Client: The target is the Rho termination factor N-terminal domain-containing protein from Picrophilus oshimae: MSDKKAREMVNILRYLARKIEENPELCDIIKINISYQGHEKDINVFKMYSENRMDELYGMDLESLKYIMKKYNIRSTRGMDKNDMINAIKSSIEKKYKKGSSFMR

The starting minibinder is: HRLSIYMYAKLPPKGPDLEEKRRRRVRSVLRALRGLATAIEAGDIEAMERILRDFPRAARGVGAEASASLTVNQ

A model of the two together, with the target as the first chain:
């Protein structure tokens, strides 16, 4: 799905470039608002936790942290800053990881 | 993951002294569109963000469609 969407967007952008090259006046009447959905990175926070790489969360932007919280069903509140989100992620993942590993006891 | 691409491509007014400015703007628009296509094809999100950030925005005073945002939706 995302590869097909990316190809469609490439086609649209190149088509627009051709039409503008043919008729520059189009720049005065068009507004380019294209939504693209695709993601090359598959963020796996359990793997990060198991590999002791949770410090990588501090290098992520706010939107990546919001994505993680949504992906792992971590409750967020209005006004959370990056540190609040990182702490919530670490706490939630630690609890979920311990629940899974207690199975081995 | 979702990127919203918004570009405002308006040209400078027509005039005998403004044709070169209009041509430069057209070249900038074409470069941005083709650059975005290449970056998307390569999966290069950083290049996409750089192109949109560096693209010259129109002067203020344009209607509501002039707002620009880049949202990365994972």
């Amino acid at each position: 799905m995302s590869d097909k969407k990316a190809r469609e967007m490439v086609n649209i952008l190149r088509y627009l470039a051709r039409k503008i090259e043919e008729n520059p006046e189009l720049c005065d009447i068009i507004k380019i608002n294209i939504s693209y959905q695709g993601h090359e990175k598959d963020i796996n926070v359990f793997k990060m936790y198991s590999e002791n790489r949770m410090d990588e969360l501090y290098g992520m932007d706010l939107e990546s942290l919001k994505y993680i919280m949504k992906k792992y069903n971590i409750r967020s509140t209005r006004g959370m800053d990056k540190n609040d989100m990182i702490n919530a992620i670490k706490s939630s993942i630690e609890k979920k990881y311990k629940k899974g590993s207690s199975f081995m006891r | 993951h979702r990127l919203s691409i918004y570009m405002y491509a308006k040209l400078p007014p027509k005039g005998p002294d403004l044709e070169e400015k209009r041509r430069r703007r057209v070249r900038s628009v074409l470069r941005a569109l083709r650059g975005l296509a290449t970056a998307i094809e390569a999966g290069d999100i950083e290049a996409m963000e750089r192109i949109l950030r560096d693209f010259p925005r129109a002067a203020r005073g344009v209607g509501a469609e002039a707002s620009a945002s880049l949202t990365v939706n994972q």

Where do they meet?

Consultant: The binder's first strand pairs with a target strand running from I29 to G38. Its first helix lies against the target's helical surface, including V10, L13, R14, A17 and E21. All structures and binding effects here are computed estimates, untested by experiment.

Client: Is this binder improved by I40N?

Consultant: It appears not; predicted binding worsens. The binder's I40, in the first helix, rests against the target's A6 and V10. Asparagine keeps only V10, the binder shifts, and its I5 loses contact with the target's I34. A polar amide probably suits this nonpolar patch poorly.

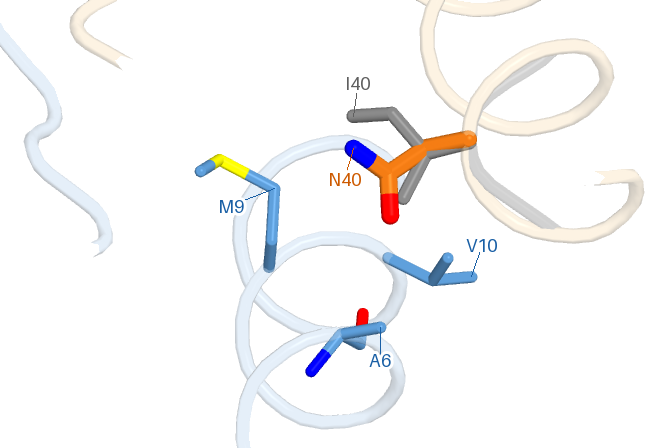
I40N near the target's A6, M9 and V10, with the old binder laid onto the new pose, the old side chain gray, the new one orange and target residues blue. Throughout, dashed lines are the polar contacts of just the one model drawn; only those that persist from model to model count as bonds in the text.

Client: After A37V+E41W, does the binder attach better than before?

Consultant: No, it is predicted to attach less well. In the incumbent, our best design so far, A37 nestles among the target's V10, L13 and R14, while E41 forms a salt bridge with R14. The variant has no reliable placement, so its contacts are unknown. Crowding or the missing negative charge could be responsible.

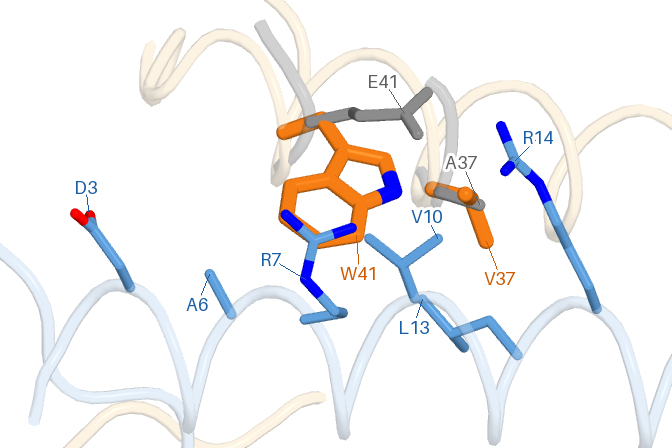
A37V+E41W laid onto the earlier pose, near the target's D3, A6, R7, V10, L13 and R14.

Client: Characterise the effect of M7L+L11R.

Consultant: Favourable: modelled binding improves, making this the incumbent. Leucine at strand position 7 keeps methionine's packing against the target's I32, though not its backbone hydrogen bond. In the loop, L11 touches the target's C27 and D28, whereas arginine only grazes D28. Elsewhere, the binder's H1 gains contact with the target's G38, and its K10 with D28 and I29. Those gains may explain the result, but neither change can be credited alone.

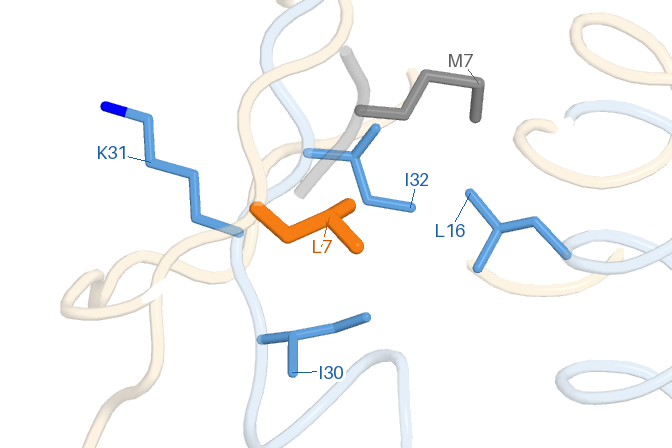
M7L near the target's L16, I30, K31 and I32, with the old binder laid onto the new pose.

Client: Does I45L+L70I leave binding better or worse than the incumbent's?

Consultant: Worse, by prediction. Position 45, in the binder's second helix, only brushes the target's Y36 with either residue. L70, in the second strand, sits against the target's I12, and isoleucine holds no lasting contact. Branching nearer the backbone may cost it the reach, though this step does not separate the changes.

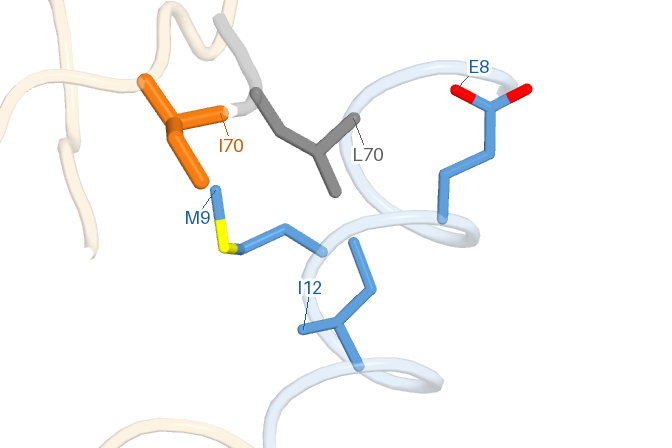
L70I near the target's E8, M9 and I12.

Client: How does I5N+R34K fare against the incumbent?

Consultant: It is expected to fare worse. The binder's I5 extends from the first strand to the target's M9, L13 and I34, and asparagine gives up all of these. Lysine at helix position 34 preserves arginine's contact with the target's A17 and salt bridge with E21. The binder shifts, its second strand gaining contacts with the target's S35 to Q37 while its H1 loses Y36 and G38. The lost hydrophobic packing at position 5 is the likelier cause.

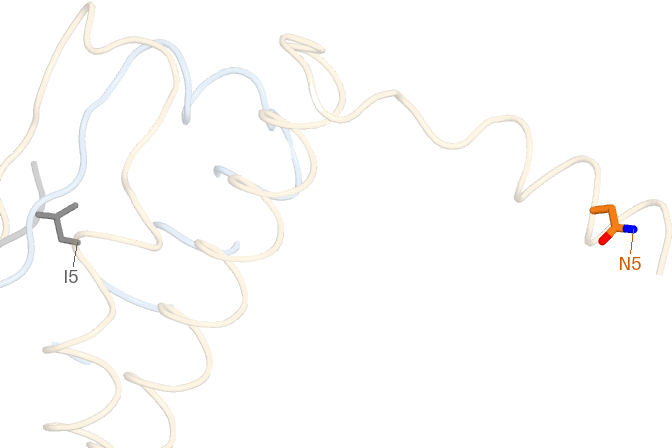
I5N with the old binder laid onto the new pose and no target residue close enough to draw.

Client: Claim: Y8D+A37N makes a better binder than the incumbent. Agree or disagree?

Consultant: Disagree; its predicted binding is worse. Aspartate at strand position 8 keeps the backbone hydrogen bond to the target's K31 but loses tyrosine's packing against it. Asparagine at 37 still meets the target's V10 and L13 but no longer R14. The binder's I5, R34 and L70 also lose contacts, although H1 gains one. Either the missing ring or a larger, polar residue at 37 could loosen the fit.

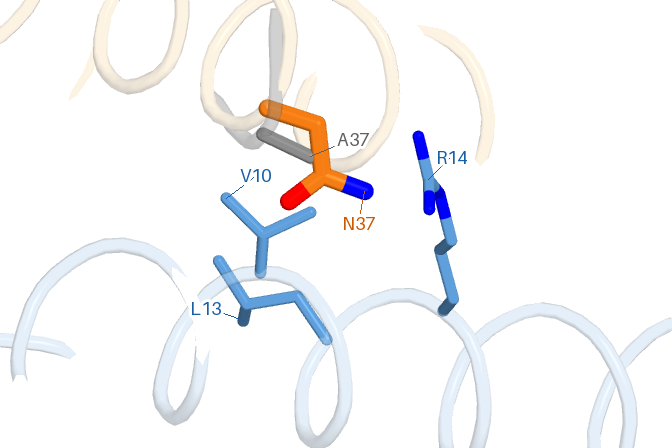
A37N near the target's V10, L13 and R14.

Client: Is the binder improved by F55L?

Consultant: It appears not; computed binding worsens. F55 reaches from the binder's second helix to the target's I32 and I34, and leucine makes no persistent contact. Both are hydrophobic, so the ring's size and reach probably matter here.

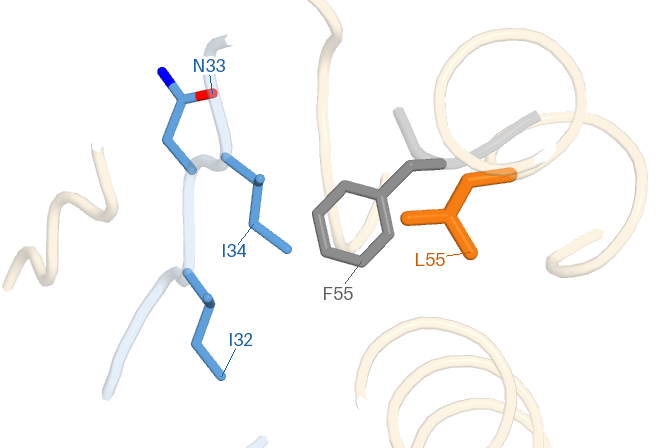
F55L near the target's I32, N33 and I34.

Client: Could you say whether the binder attaches better after K14E+I40V?

Consultant: Yes, it is predicted to attach better, and it becomes the incumbent. Loop position 14 has no stable target contact with either residue in this comparison. Valine at 40 keeps isoleucine's contacts with the target's A6 and V10, staying nonpolar where asparagine does not. The binder's R25 gains a hydrogen bond to the target's C27 backbone, while its R34, A37 and E41 lose some packing. The contacts do not clearly explain the gain or assign it to either change.

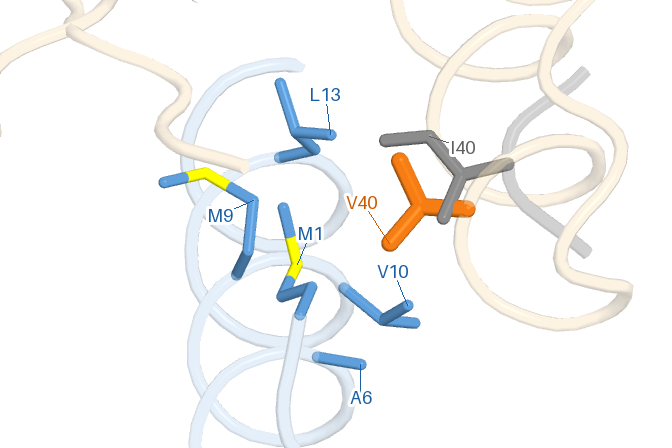
I40V near the target's M1, A6, M9, V10 and L13.

Client: How would you characterise K10M?

Consultant: Neutral: modelled binding is about the same, so the incumbent stays. The binder's K10 lies along the target's D28 to K31 and hydrogen-bonds to the C27 backbone. Methionine loses C27 and D28 but keeps the remaining packing and the backbone pairing with I29. A long uncharged side chain seems able to stand in for lysine.

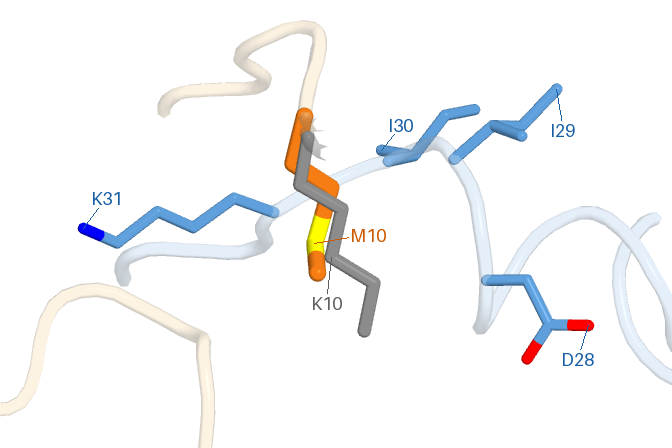
K10M near the target's D28, I29, I30 and K31, with the old binder laid onto the new pose.

Client: Tell me whether S4Q leaves binding better or worse.

Consultant: Worse, in the prediction. Serine and glutamine at this strand position make the same backbone hydrogen bond with the target's S35, and the binder's I45 even gains contact with the target's Y36. The contacts do not account for the decline.

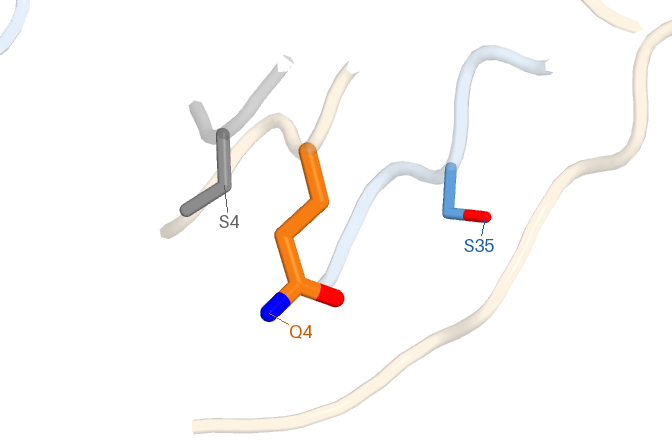
S4Q near the target's S35.

Client: How does R11Y+E41K fare?

Consultant: Far worse, as modelled. Loop position 11 only grazes the target's D28 with either residue. At 41, the salt bridge to the target's R14 gives way to two positive charges close together, and the binder's A37 also loses contact with R14. Repulsion is the natural inference, though the tyrosine may contribute.

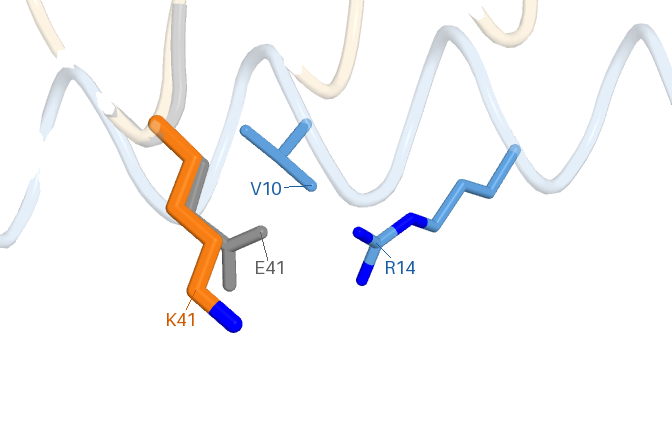
E41K near the target's V10 and R14.

Client: Claim: R25L binds better than the incumbent. Do you agree?

Consultant: I agree; it is predicted to bind far better and becomes the incumbent. R25, in the binder's first helix, touches the target's C27, hydrogen-bonds to its backbone and forms a salt bridge with D28. Leucine merely brushes C27. However, the binder shifts: its L3 and I5 gain backbone hydrogen bonds with the target's Y36 and I34, and its Y6 meets K31. Its H1 loses Y36, and its R2 loses a backbone bond to Q37. Removing arginine's attractive local contacts may free the strands to pair more favourably.

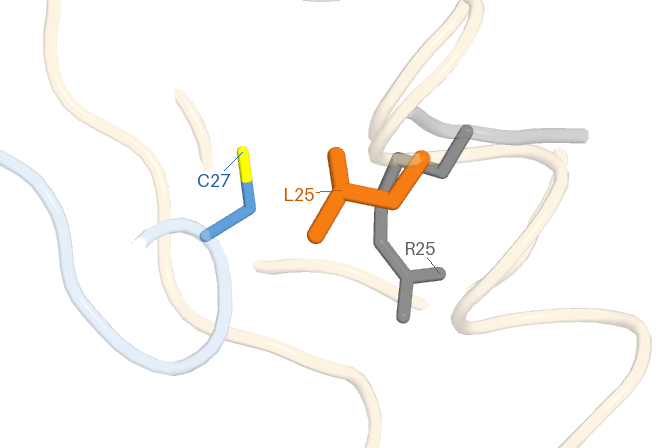
R25L near the target's C27, with the old binder laid onto the new pose.

Client: Is the binder improved by H1S+A9H?

Consultant: It appears not; predicted binding is far worse. The binder's H1 makes backbone hydrogen bonds with the target's G38 and D42, whereas serine only skims Y36 to G38. Histidine at 9 trades alanine's backbone pairing with the target's I30 for a hydrogen bond to the C27 backbone. The binder's R11 also loses the target's D28, and its L33 loses I32. The strand seems to loosen at both ends, and either change could be responsible.

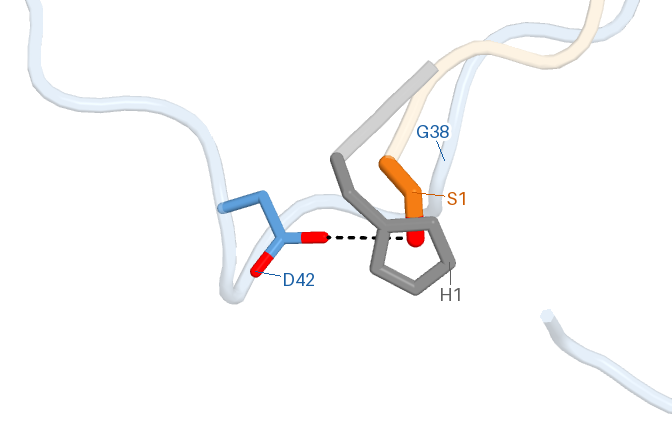
H1S near the target's G38 and D42, with the old binder laid onto the new pose.

Client: After R22M+L30F, does the binder attach better?

Consultant: No, it is expected to attach far less well. In the incumbent's first helix, R22 forms a salt bridge with the target's D28, and L30 fits against A17, I20 and E21. The variant settles into no dependable pose. Methionine cannot make that bridge and phenylalanine may be too bulky, but their effects cannot be separated.

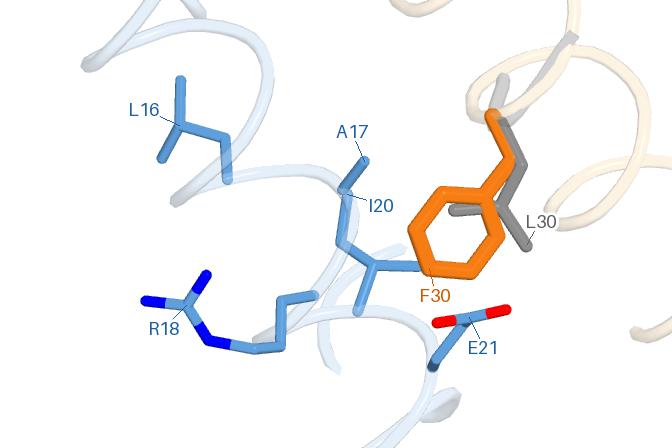
L30F laid onto the earlier pose, near the target's L16, A17, R18, I20 and E21.

Client: Characterise the effect of A37L.

Consultant: Strongly unfavourable: computed binding suffers greatly. The binder's A37 sits against the target's L13 and R14, and with leucine no trustworthy arrangement emerges. This step isolates position 37 and suggests there is little room between the helices, which also fits the valine and asparagine variants.

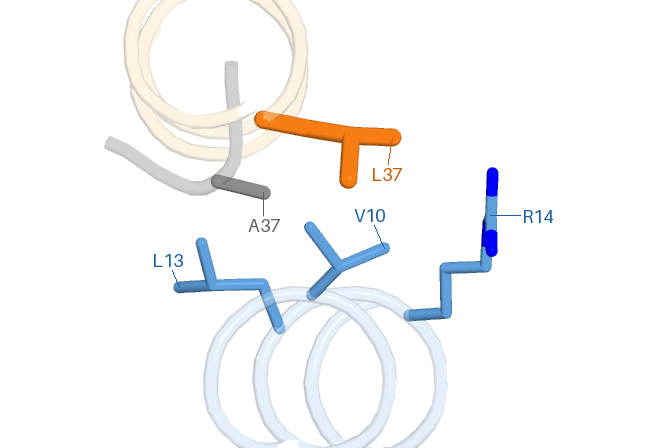
A37L near the target's V10, L13 and R14.

Client: Does K10A leave binding better or worse?

Consultant: Far worse, by prediction. In the present pose, the binder's K10 only lightly touches the target's D28 and I29, and alanine brushes D28 alone. So small a difference does not explain the drop. Since methionine is tolerated in an earlier incumbent, length may matter more than charge.

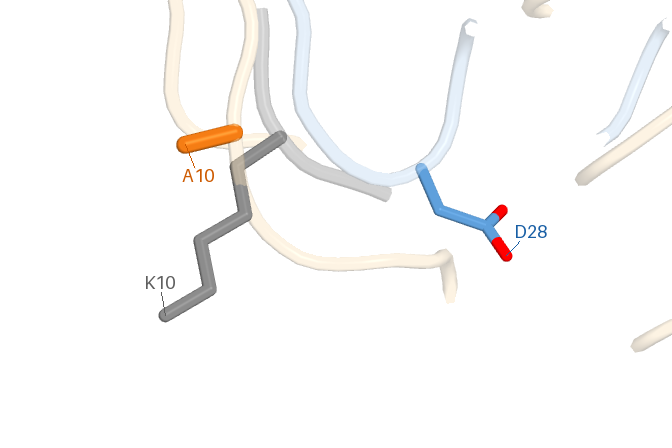
K10A near the target's D28, with the old binder laid onto the new pose.

Client: Which design is best overall?

Consultant: The one carrying M7L+L11R+K14E+I40V+R25L. It is predicted to bind far better than the start, with a confidently modelled interface: HRLSIYLYAKRPPEGPDLEEKRRRLVRSVLRALRGLATAVEAGDIEAMERILRDFPRAARGVGAEASASLTVNQ

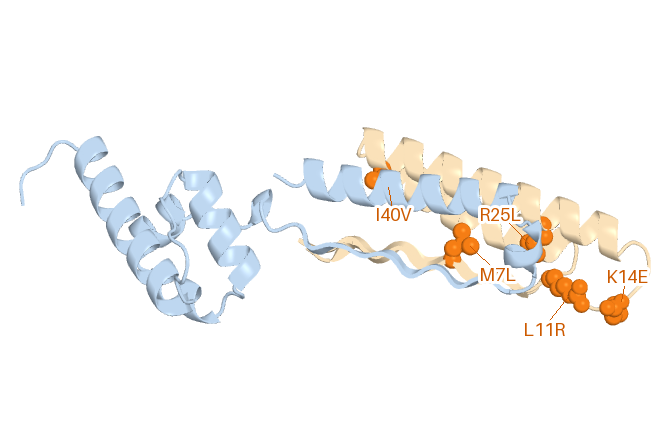
The final complex, with the target pale blue, the binder pale orange and side chains that differ from the start as orange spheres.

Client: What does this target want from a binder?

Consultant: The predictions favour a well-paired strand beside a closely fitted helix. Binder positions 1, 3, 5, 7, 9 and 11 pair their backbones with the target from G38 back to D28. They favour keeping hydrophobic side chains at 3, 5 and 7, serine over glutamine at 4, and a long residue at 10.

Along the binder's helix, L30, L33 and L36 cover the target's nonpolar face from L13 to I20. Position 37 appears to need a small residue such as alanine, and 40 a nonpolar one such as valine or isoleucine. Leucine is favoured over arginine at 25, and phenylalanine over leucine at 55 in the second helix. The binder's R22, R34 and E41 complement the target's D28, E21 and R14, although no step tests those bridges alone.

The predictions argue against bulk at 37, asparagine at 40 and alanine at 10. Less certainly, because the changes come in pairs, they discourage a polar residue at 5, a ring at 30, a positive charge at 41, and replacing H1 and A9.